Biochemist: The target is ribosome-associated translation inhibitor RaiA from a Bacteroidota bacterium: MVKLNVKNLKEIDEAPAREKLTEWAEKEQQFLERLFKNYGKELTFEIIINKSSATYTVSASLNMRSKTLLMAEEDRDVLTAAHKLFDLFRQEAKKQKELERKDYLYKRKR

The starting antibody Fv, numbered sequentially along each chain, is: VH: QVQLRESGPGLVKPSQTLSLTCTVSGDSITSSNIVWNWIRQRPGRGLEWIGYIYSNGRALYNPSLRSRIAISLETAKNQLSLRLSSVSAADTAIYYCARTNEYNIGGSVHVALAFWGQGTLVTVSS VL: DIQMTQSPSSLSASVGDRVTITCRASHNIEHSLNWYQQKPGKAPKLLIYAASYLQSGVPSRFSGSGSRTDFTLTISSLQPEDFAAYYCQQSYAALLTFGQGTRLEIK

A model of the two together, with the target as the first chain:
Amino acid sequence: MVKLNVKNLKEIDEAPAREKLTEWAEKEQQFLERLFKNYGKELTFEIIINKSSATYTVSASLNMRSKTLLMAEEDRDVLTAAHKLFDLFRQEAKKQKELERKDYLYKRKR
Amino acid sequence: QVQLRESGPGLVKPSQTLSLTCTVSGDSITSSNIVWNWIRQRPGRGLEWIGYIYSNGRALYNPSLRSRIAISLETAKNQLSLRLSSVSAADTAIYYCARTNEYNIGGSVHVALAFWGQGTLVTVSS
Amino acid sequence: DIQMTQSPSSLSASVGDRVTITCRASHNIEHSLNWYQQKPGKAPKLLIYAASYLQSGVPSRFSGSGSRTDFTLTISSLQPEDFAAYYCQQSYAALLTFGQGTRLEIK
């Protein structure tokens, strides 16, 4: 099970952008639910939006068993930042899940 | 365990590029999802975060310095680097590298700078 | 940017005193606030993470409290080795920021 927390949405000036980001975050949460099916630990997928000057930063974390996955992206357009972040986060989540599986199998062989 | 050590030229002339390296021992800088930071401290001033780089090479920078900074990884030597262009006397500082630690508390992730190098002084002077 | 403002900028206190240093964030940062100690000529040292959690090896006379925008570092009984600068730092946003620092002098 993957719990979704989206924080600080009010940093986004425009309501349509807030709504779209929420929609994308829910789609990412569904992807993570499928990826971590039968993982045996409840995970929290947390997204934080901040605005600095005219630039948005969007960060995401996932509390995996071996380590916490943490990434951030930035852009003047919050949806562009979120898109870049979610693309990288998917790739890294897949990689880290496979590394956890290989590490478990390596230790058993020893 | 993990140890960090900064090195650099000590003295840089105005308008030149300041180049520093941080040598990491006890761990690989390409270990997945580790964040490596540069911080500086100007004389008589507080700590100023410069930027950080993920082990995958993606960097984020302090907005006030962003146009002059490049942080990169040198994997063959297990080093990270800082380049700061067009320096002036205002860039005279002690420069630190530091590694982020992650803390999982109640499902939320918190980070802090738990490992620091000893720092290296860079003076910008004619 | 999330601005971090420390108060006071400096103070003097006697051994055995209870010392309080405050840090205010311009935005709600929940509990994502760290405290560092820096002794003269040394690198900073992590004291407190996530507002109130004591880093391993840090004496129990140090404690942190607060949430959202207002945070406090307390030294319950000041010791001579506590002469140092103290910095708060938020890690809620992807772009990190430090407070301006508090210099603690021991009388």

Structural biologist: All structures and binding effects here are model predictions, and experiments might show otherwise.

Biochemist: The first design has valine in place of VL Ala94, which packs on target Thr57. Tighter or looser binding?

Structural biologist: Predicted to be far looser, with no reliable pose. There may be no room for a branched side chain.

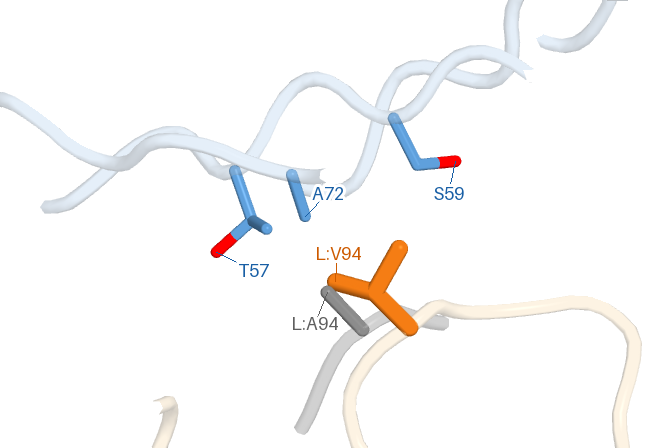
Valine in place of VL Ala94 near target Thr57, Ser59 and Ala72, with the old side chain gray, the new orange and the target's residues blue. The close-ups each come from a single predicted structure, whose polar contacts are dashed; the text goes by what most predictions agree on, which may be fewer bonds.

Biochemist: Take asparagine in place of VH Leu60, which lies against target Ala72 and Glu74, and glutamine in place of VL Glu30, which pairs with target Lys7. How does the interaction change?

Structural biologist: It is greatly diminished in the prediction, and the placement is uncertain. Losing either the nonpolar packing or the salt bridge could be responsible.

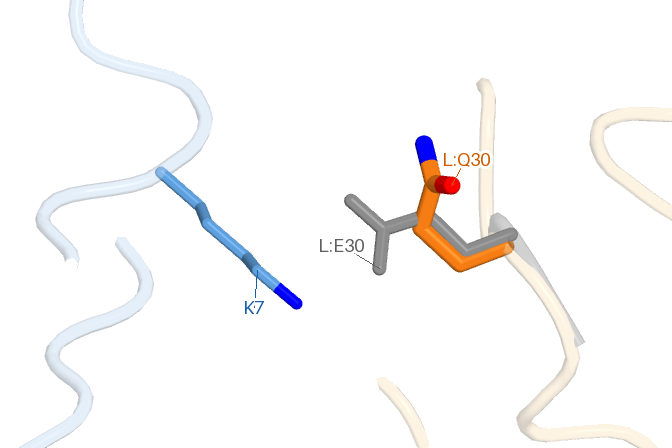
Glutamine in place of VL Glu30 near target Lys7, laid onto the earlier design's pose.

Biochemist: Weaker or stronger with glycine in place of VH Ser32 and threonine in place of VH Val109? The serine hydrogen-bonds to target Lys67 and Gln96; the valine rests on target Ser61 and Thr68.

Structural biologist: Much weaker, as modelled, without a trustworthy pose. Glycine removes a hydroxyl and threonine makes a packing contact more polar; either might matter.

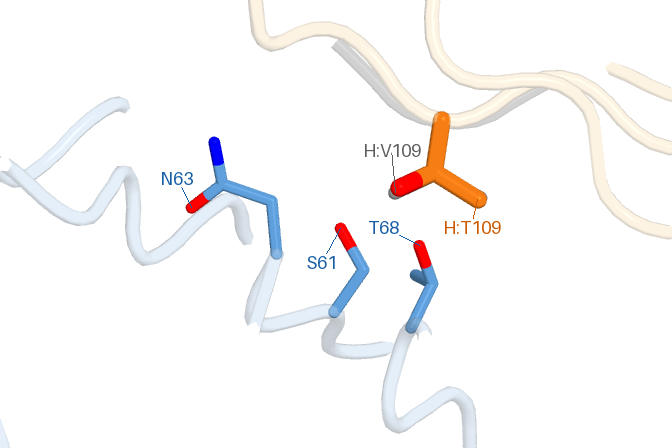
Threonine in place of VH Val109 near target Ser61, Asn63 and Thr68, laid onto the earlier design's pose.

Biochemist: Next come leucine in place of VH Ser32, tyrosine in place of VH Leu60, and proline in place of VH Gly107, which grazes target Thr44 and Asn63. Tighter or looser?

Structural biologist: Far looser by prediction, and no convincing complex emerges. Added bulk or a constrained loop could be the cause.

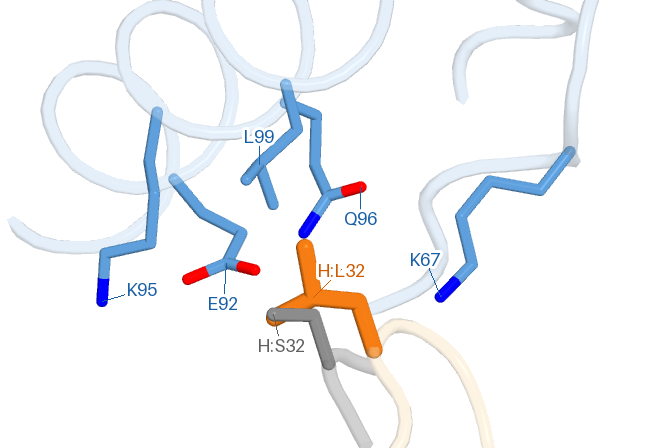
Leucine in place of VH Ser32 near target Lys67, Glu92, Lys95, Gln96 and Leu99, laid onto the earlier design's pose.

Biochemist: VH Tyr54 packs on target Leu70 and Met71 and hydrogen-bonds to the Ala72 backbone. What does histidine in its place do to the interaction?

Structural biologist: The model has it enhanced, making this the current lead. Histidine keeps the Met71 contact and bonds to the Leu70 backbone instead; the smaller ring may fit this strand better. VH Glu102 gains packing on target Thr68, while VL Ala94 and Leu95 leave target Thr57.

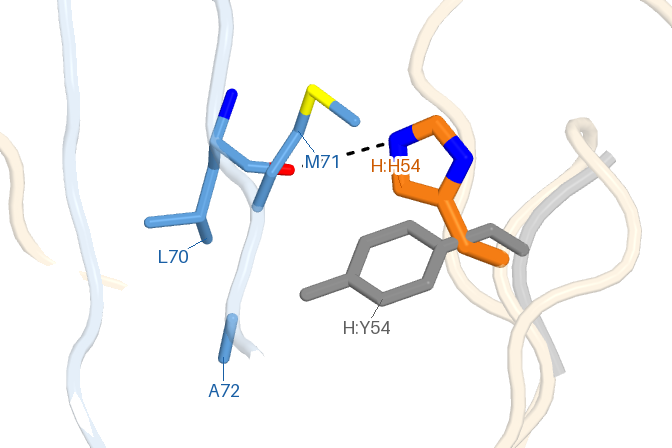
Histidine in place of VH Tyr54 beside target Leu70, Met71 and Ala72.

Biochemist: Weaker or stronger with phenylalanine in place of VH Val35, which has no steady target contact?

Structural biologist: Neither, in the prediction, so the current lead stays. The ring reaches target Leu70 and VL Leu95 regains target Thr57, but VH Glu102 loses target Thr68, perhaps offsetting those gains.

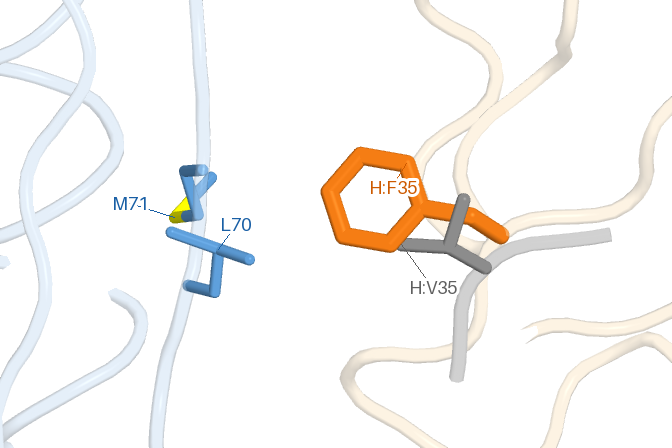
Phenylalanine in place of VH Val35 near target Leu70 and Met71.

Biochemist: Now combine phenylalanine in place of VH Val35, leucine in place of VH Glu102, and phenylalanine in place of VL Tyr92, which packs on target Ile48. Tighter or looser?

Structural biologist: Computed to be tighter, and all three enter the current lead. VH Phe35 meets target Leu70, VH Leu102 covers target Thr68 and Leu70, and VL Phe92 touches target Asn8, Ile48 and Asn50. Nonpolar leucine plausibly suits that patch better than glutamate, though its effect is not isolated.

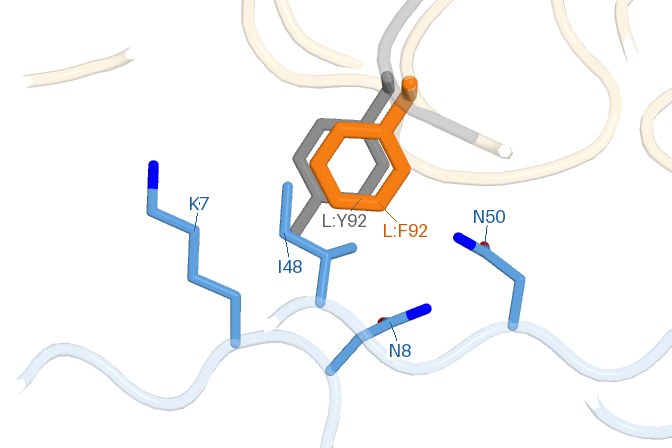
Phenylalanine in place of VL Tyr92 near target Lys7, Asn8, Ile48 and Asn50.

Biochemist: How is the interaction altered by aspartate in place of VH Ser32 and asparagine in place of VH Ser108? The former serine bonds to target Lys67 and Gln96, the latter to target Lys7 and Glu46.

Structural biologist: It is predicted to be diminished, so both serines stay. Aspartate keeps target Gln96 and pairs with Lys95, but approaches the like-charged Glu92. Asparagine only brushes Lys7 and Glu46. Repulsion or lost hydrogen bonds could explain it.

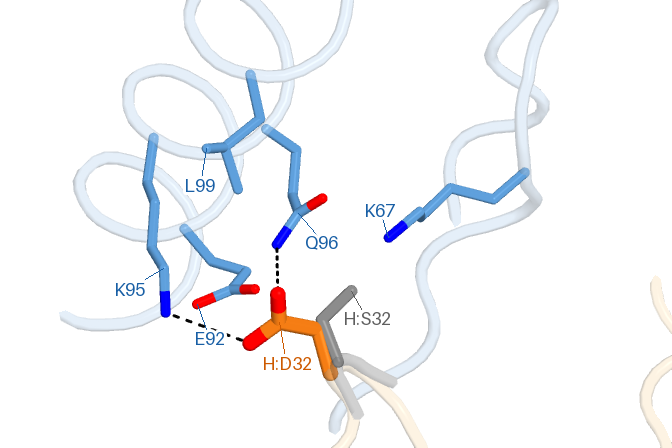
Aspartate in place of VH Ser32 near target Lys67, Glu92, Lys95, Gln96 and Leu99.

Biochemist: Weaker or stronger with serine in place of VH Asn104 and proline in place of VH Val111? The asparagine skims target Lys41, Asn63 and Thr68, and the valine skims target Leu70.

Structural biologist: Stronger, as modelled, and this becomes the current lead. Both new residues hardly touch the target, so contacts don't explain it. Proline might steady the CDR-H3 loop.

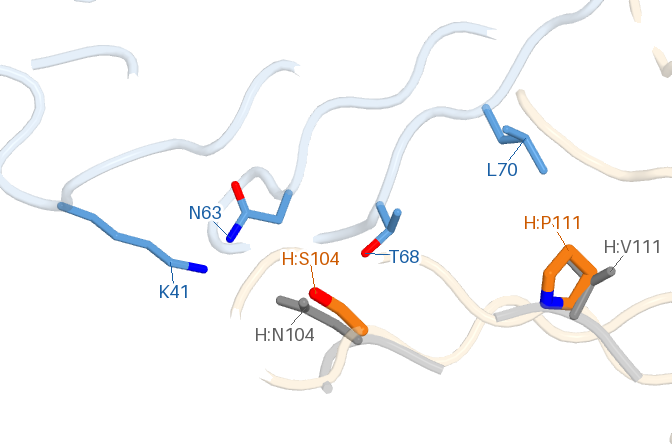
Serine in place of VH Asn104 and proline in place of VH Val111, near target Lys41, Asn63, Thr68 and Leu70.

Biochemist: Consider leucine in place of VH His54, which bonds to the target Leu70 backbone, and asparagine in place of VH Gly107, at the edge of target Thr44 and Asn63. Tighter or looser?

Structural biologist: Looser in the prediction, so neither is kept. Leucine packs on target Met71 and asparagine on Thr44, but both VH position 54 and VH Asn33 lose their bonds to the Leu70 backbone. Packing may not replace those bonds.

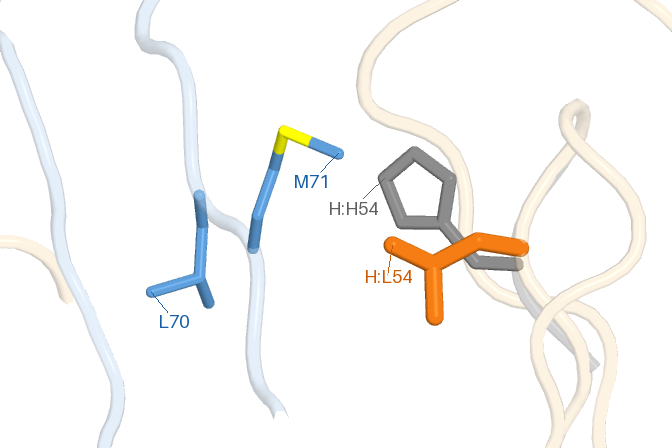
Leucine in place of VH His54 beside target Leu70 and Met71.

Biochemist: Take tyrosine in place of VH Phe35, on target Leu70; glutamine in place of the scarcely engaged VH Ser104; and aspartate in place of VL Glu30, paired with target Lys7. What happens to the interaction?

Structural biologist: Its computed strength is essentially unaltered, and the current lead stands. Tyrosine bonds to the target Leu70 backbone, and aspartate keeps the salt bridge. Glutamine bonds to target Lys41, Thr68 and the backbones of Met64 and Lys67. However, VH Ser32, Asn33 and His54 lose hydrogen bonds, possibly cancelling the gains.

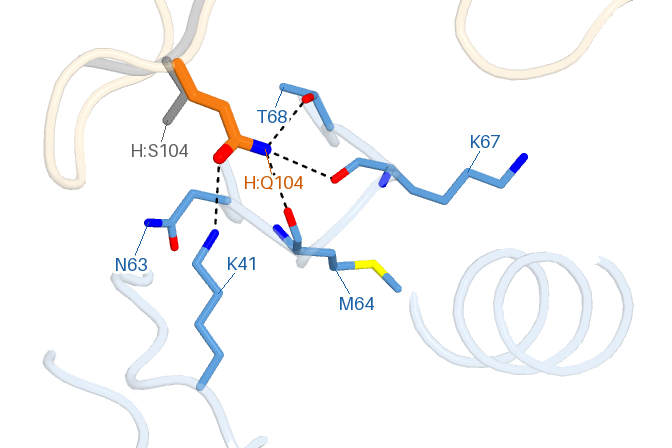
Glutamine in place of VH Ser104 among target Lys41, Asn63, Met64, Lys67 and Thr68.

Biochemist: Weaker or stronger with histidine in place of VH Ser104, near target Asn63, and aspartate in place of VL Leu95, which packs on target Thr57?

Structural biologist: Predicted to be much weaker, so both are dropped. Histidine bonds to target Asn63 and aspartate to Asn50, while VH Ser108 loses target Lys7 and VH Val109 loses target Ser61. Putting a charge where leucine packed may be costly, though histidine could contribute.

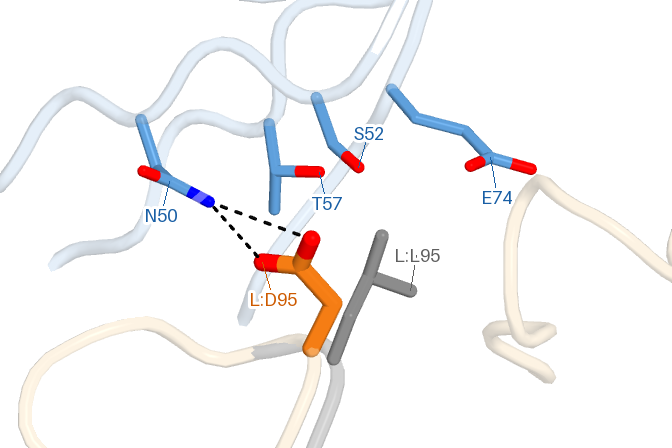
Aspartate in place of VL Leu95 near target Asn50, Ser52, Thr57 and Glu74.

Biochemist: Tighter or looser with tyrosine in place of VL Phe92, currently against target Asn8 and Ile48?

Structural biologist: Neither, really, by prediction, and phenylalanine stays. Tyrosine retains only Ile48, which suggests that either ring serves and that the earlier three-mutation gain came mainly from VH.

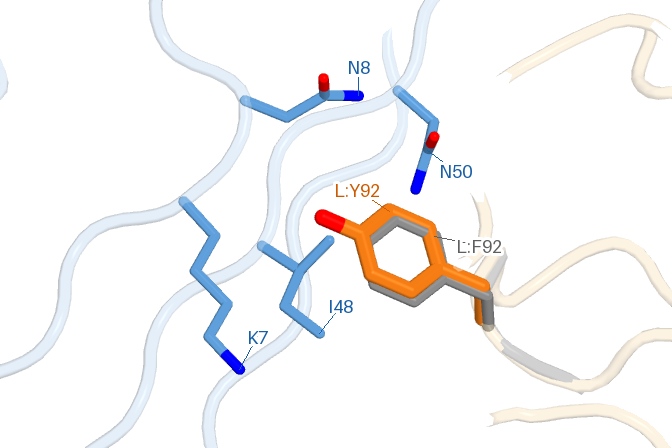
Tyrosine in place of VL Phe92 near target Lys7, Asn8, Ile48 and Asn50.

Biochemist: How does phenylalanine in place of VH Pro111, just within reach of target Leu70, affect the interaction?

Structural biologist: The modelled interaction is diminished, so proline remains. The ring packs on Leu70, but VH Asn33 loses its bond to the target Thr68 backbone, and VH Ser108 its bond to target Lys7. The bulk may displace its neighbours.

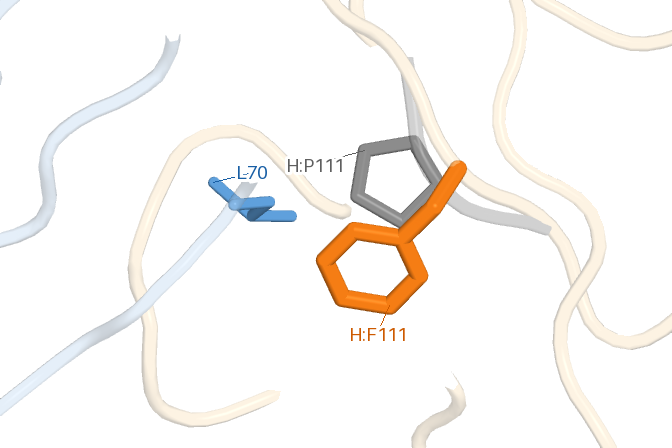
Phenylalanine in place of VH Pro111 beside target Leu70.

Biochemist: Weaker or stronger with tyrosine in place of both VH Phe35 and VH Leu102? Both pack on target Leu70, and the leucine also on Thr68.

Structural biologist: Neither, as computed, leaving the current lead unchanged. VH Tyr102 keeps both contacts, while VH Tyr35 shifts to target Met71 and bonds to the Ala72 backbone. VH Ser32, His54 and Ser108 lose hydrogen bonds, so the trade may be even.

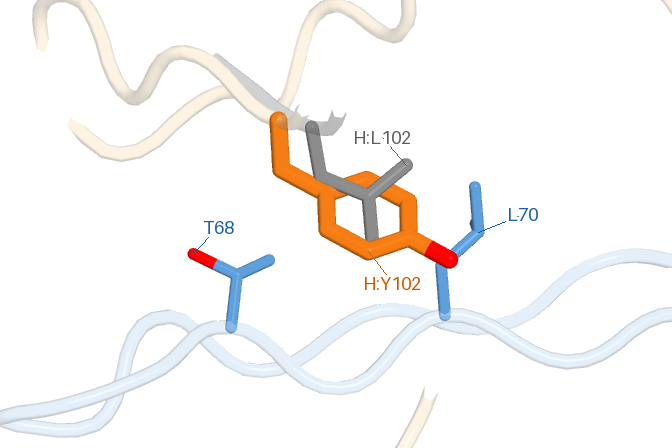
Tyrosine in place of VH Leu102 beside target Thr68 and Leu70.

Biochemist: Which design is best overall?

Structural biologist: The one carrying VH Phe35, His54, Leu102, Ser104 and Pro111 with VL Phe92. It has a confident modelled interface and is predicted to bind far better than the start: VH: QVQLRESGPGLVKPSQTLSLTCTVSGDSITSSNIFWNWIRQRPGRGLEWIGYIHSNGRALYNPSLRSRIAISLETAKNQLSLRLSSVSAADTAIYYCARTNLYSIGGSVHPALAFWGQGTLVTVSS VL: DIQMTQSPSSLSASVGDRVTITCRASHNIEHSLNWYQQKPGKAPKLLIYAASYLQSGVPSRFSGSGSRTDFTLTISSLQPEDFAAYYCQQSFAALLTFGQGTRLEIK

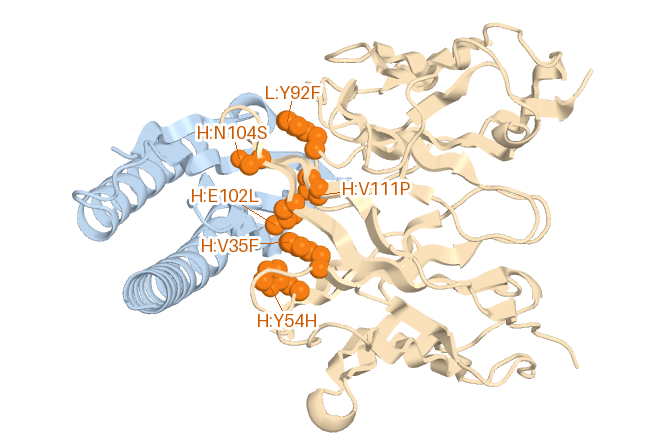
The final complex, with the target pale blue, the binder pale orange and side chains that differ from the start as orange spheres.

Biochemist: What does this target want from a binder?

Structural biologist: The predictions favor hydrogen bonds from VH Asn33 and His54 to the target strand backbone at Thr68 and Leu70, with hydrophobic or aromatic packing alongside from VH positions 35 and 102. They favor small hydroxyl side chains at VH 32 and 108, nonpolar ones at VH 60, VH 109 and VL 95, a ring at VL 92, and an acid at VL 30 facing target Lys7. Much of this rests on combined mutations. VH Arg58 and Arg66 pair with target Glu73 and Glu74, but are never varied.

The clearest things to avoid are valine at VL 94 and phenylalanine at VH 111. Acids at VH 32 and VL 95 also look unfavorable, and new contacts seem to bring little when they cost existing hydrogen bonds.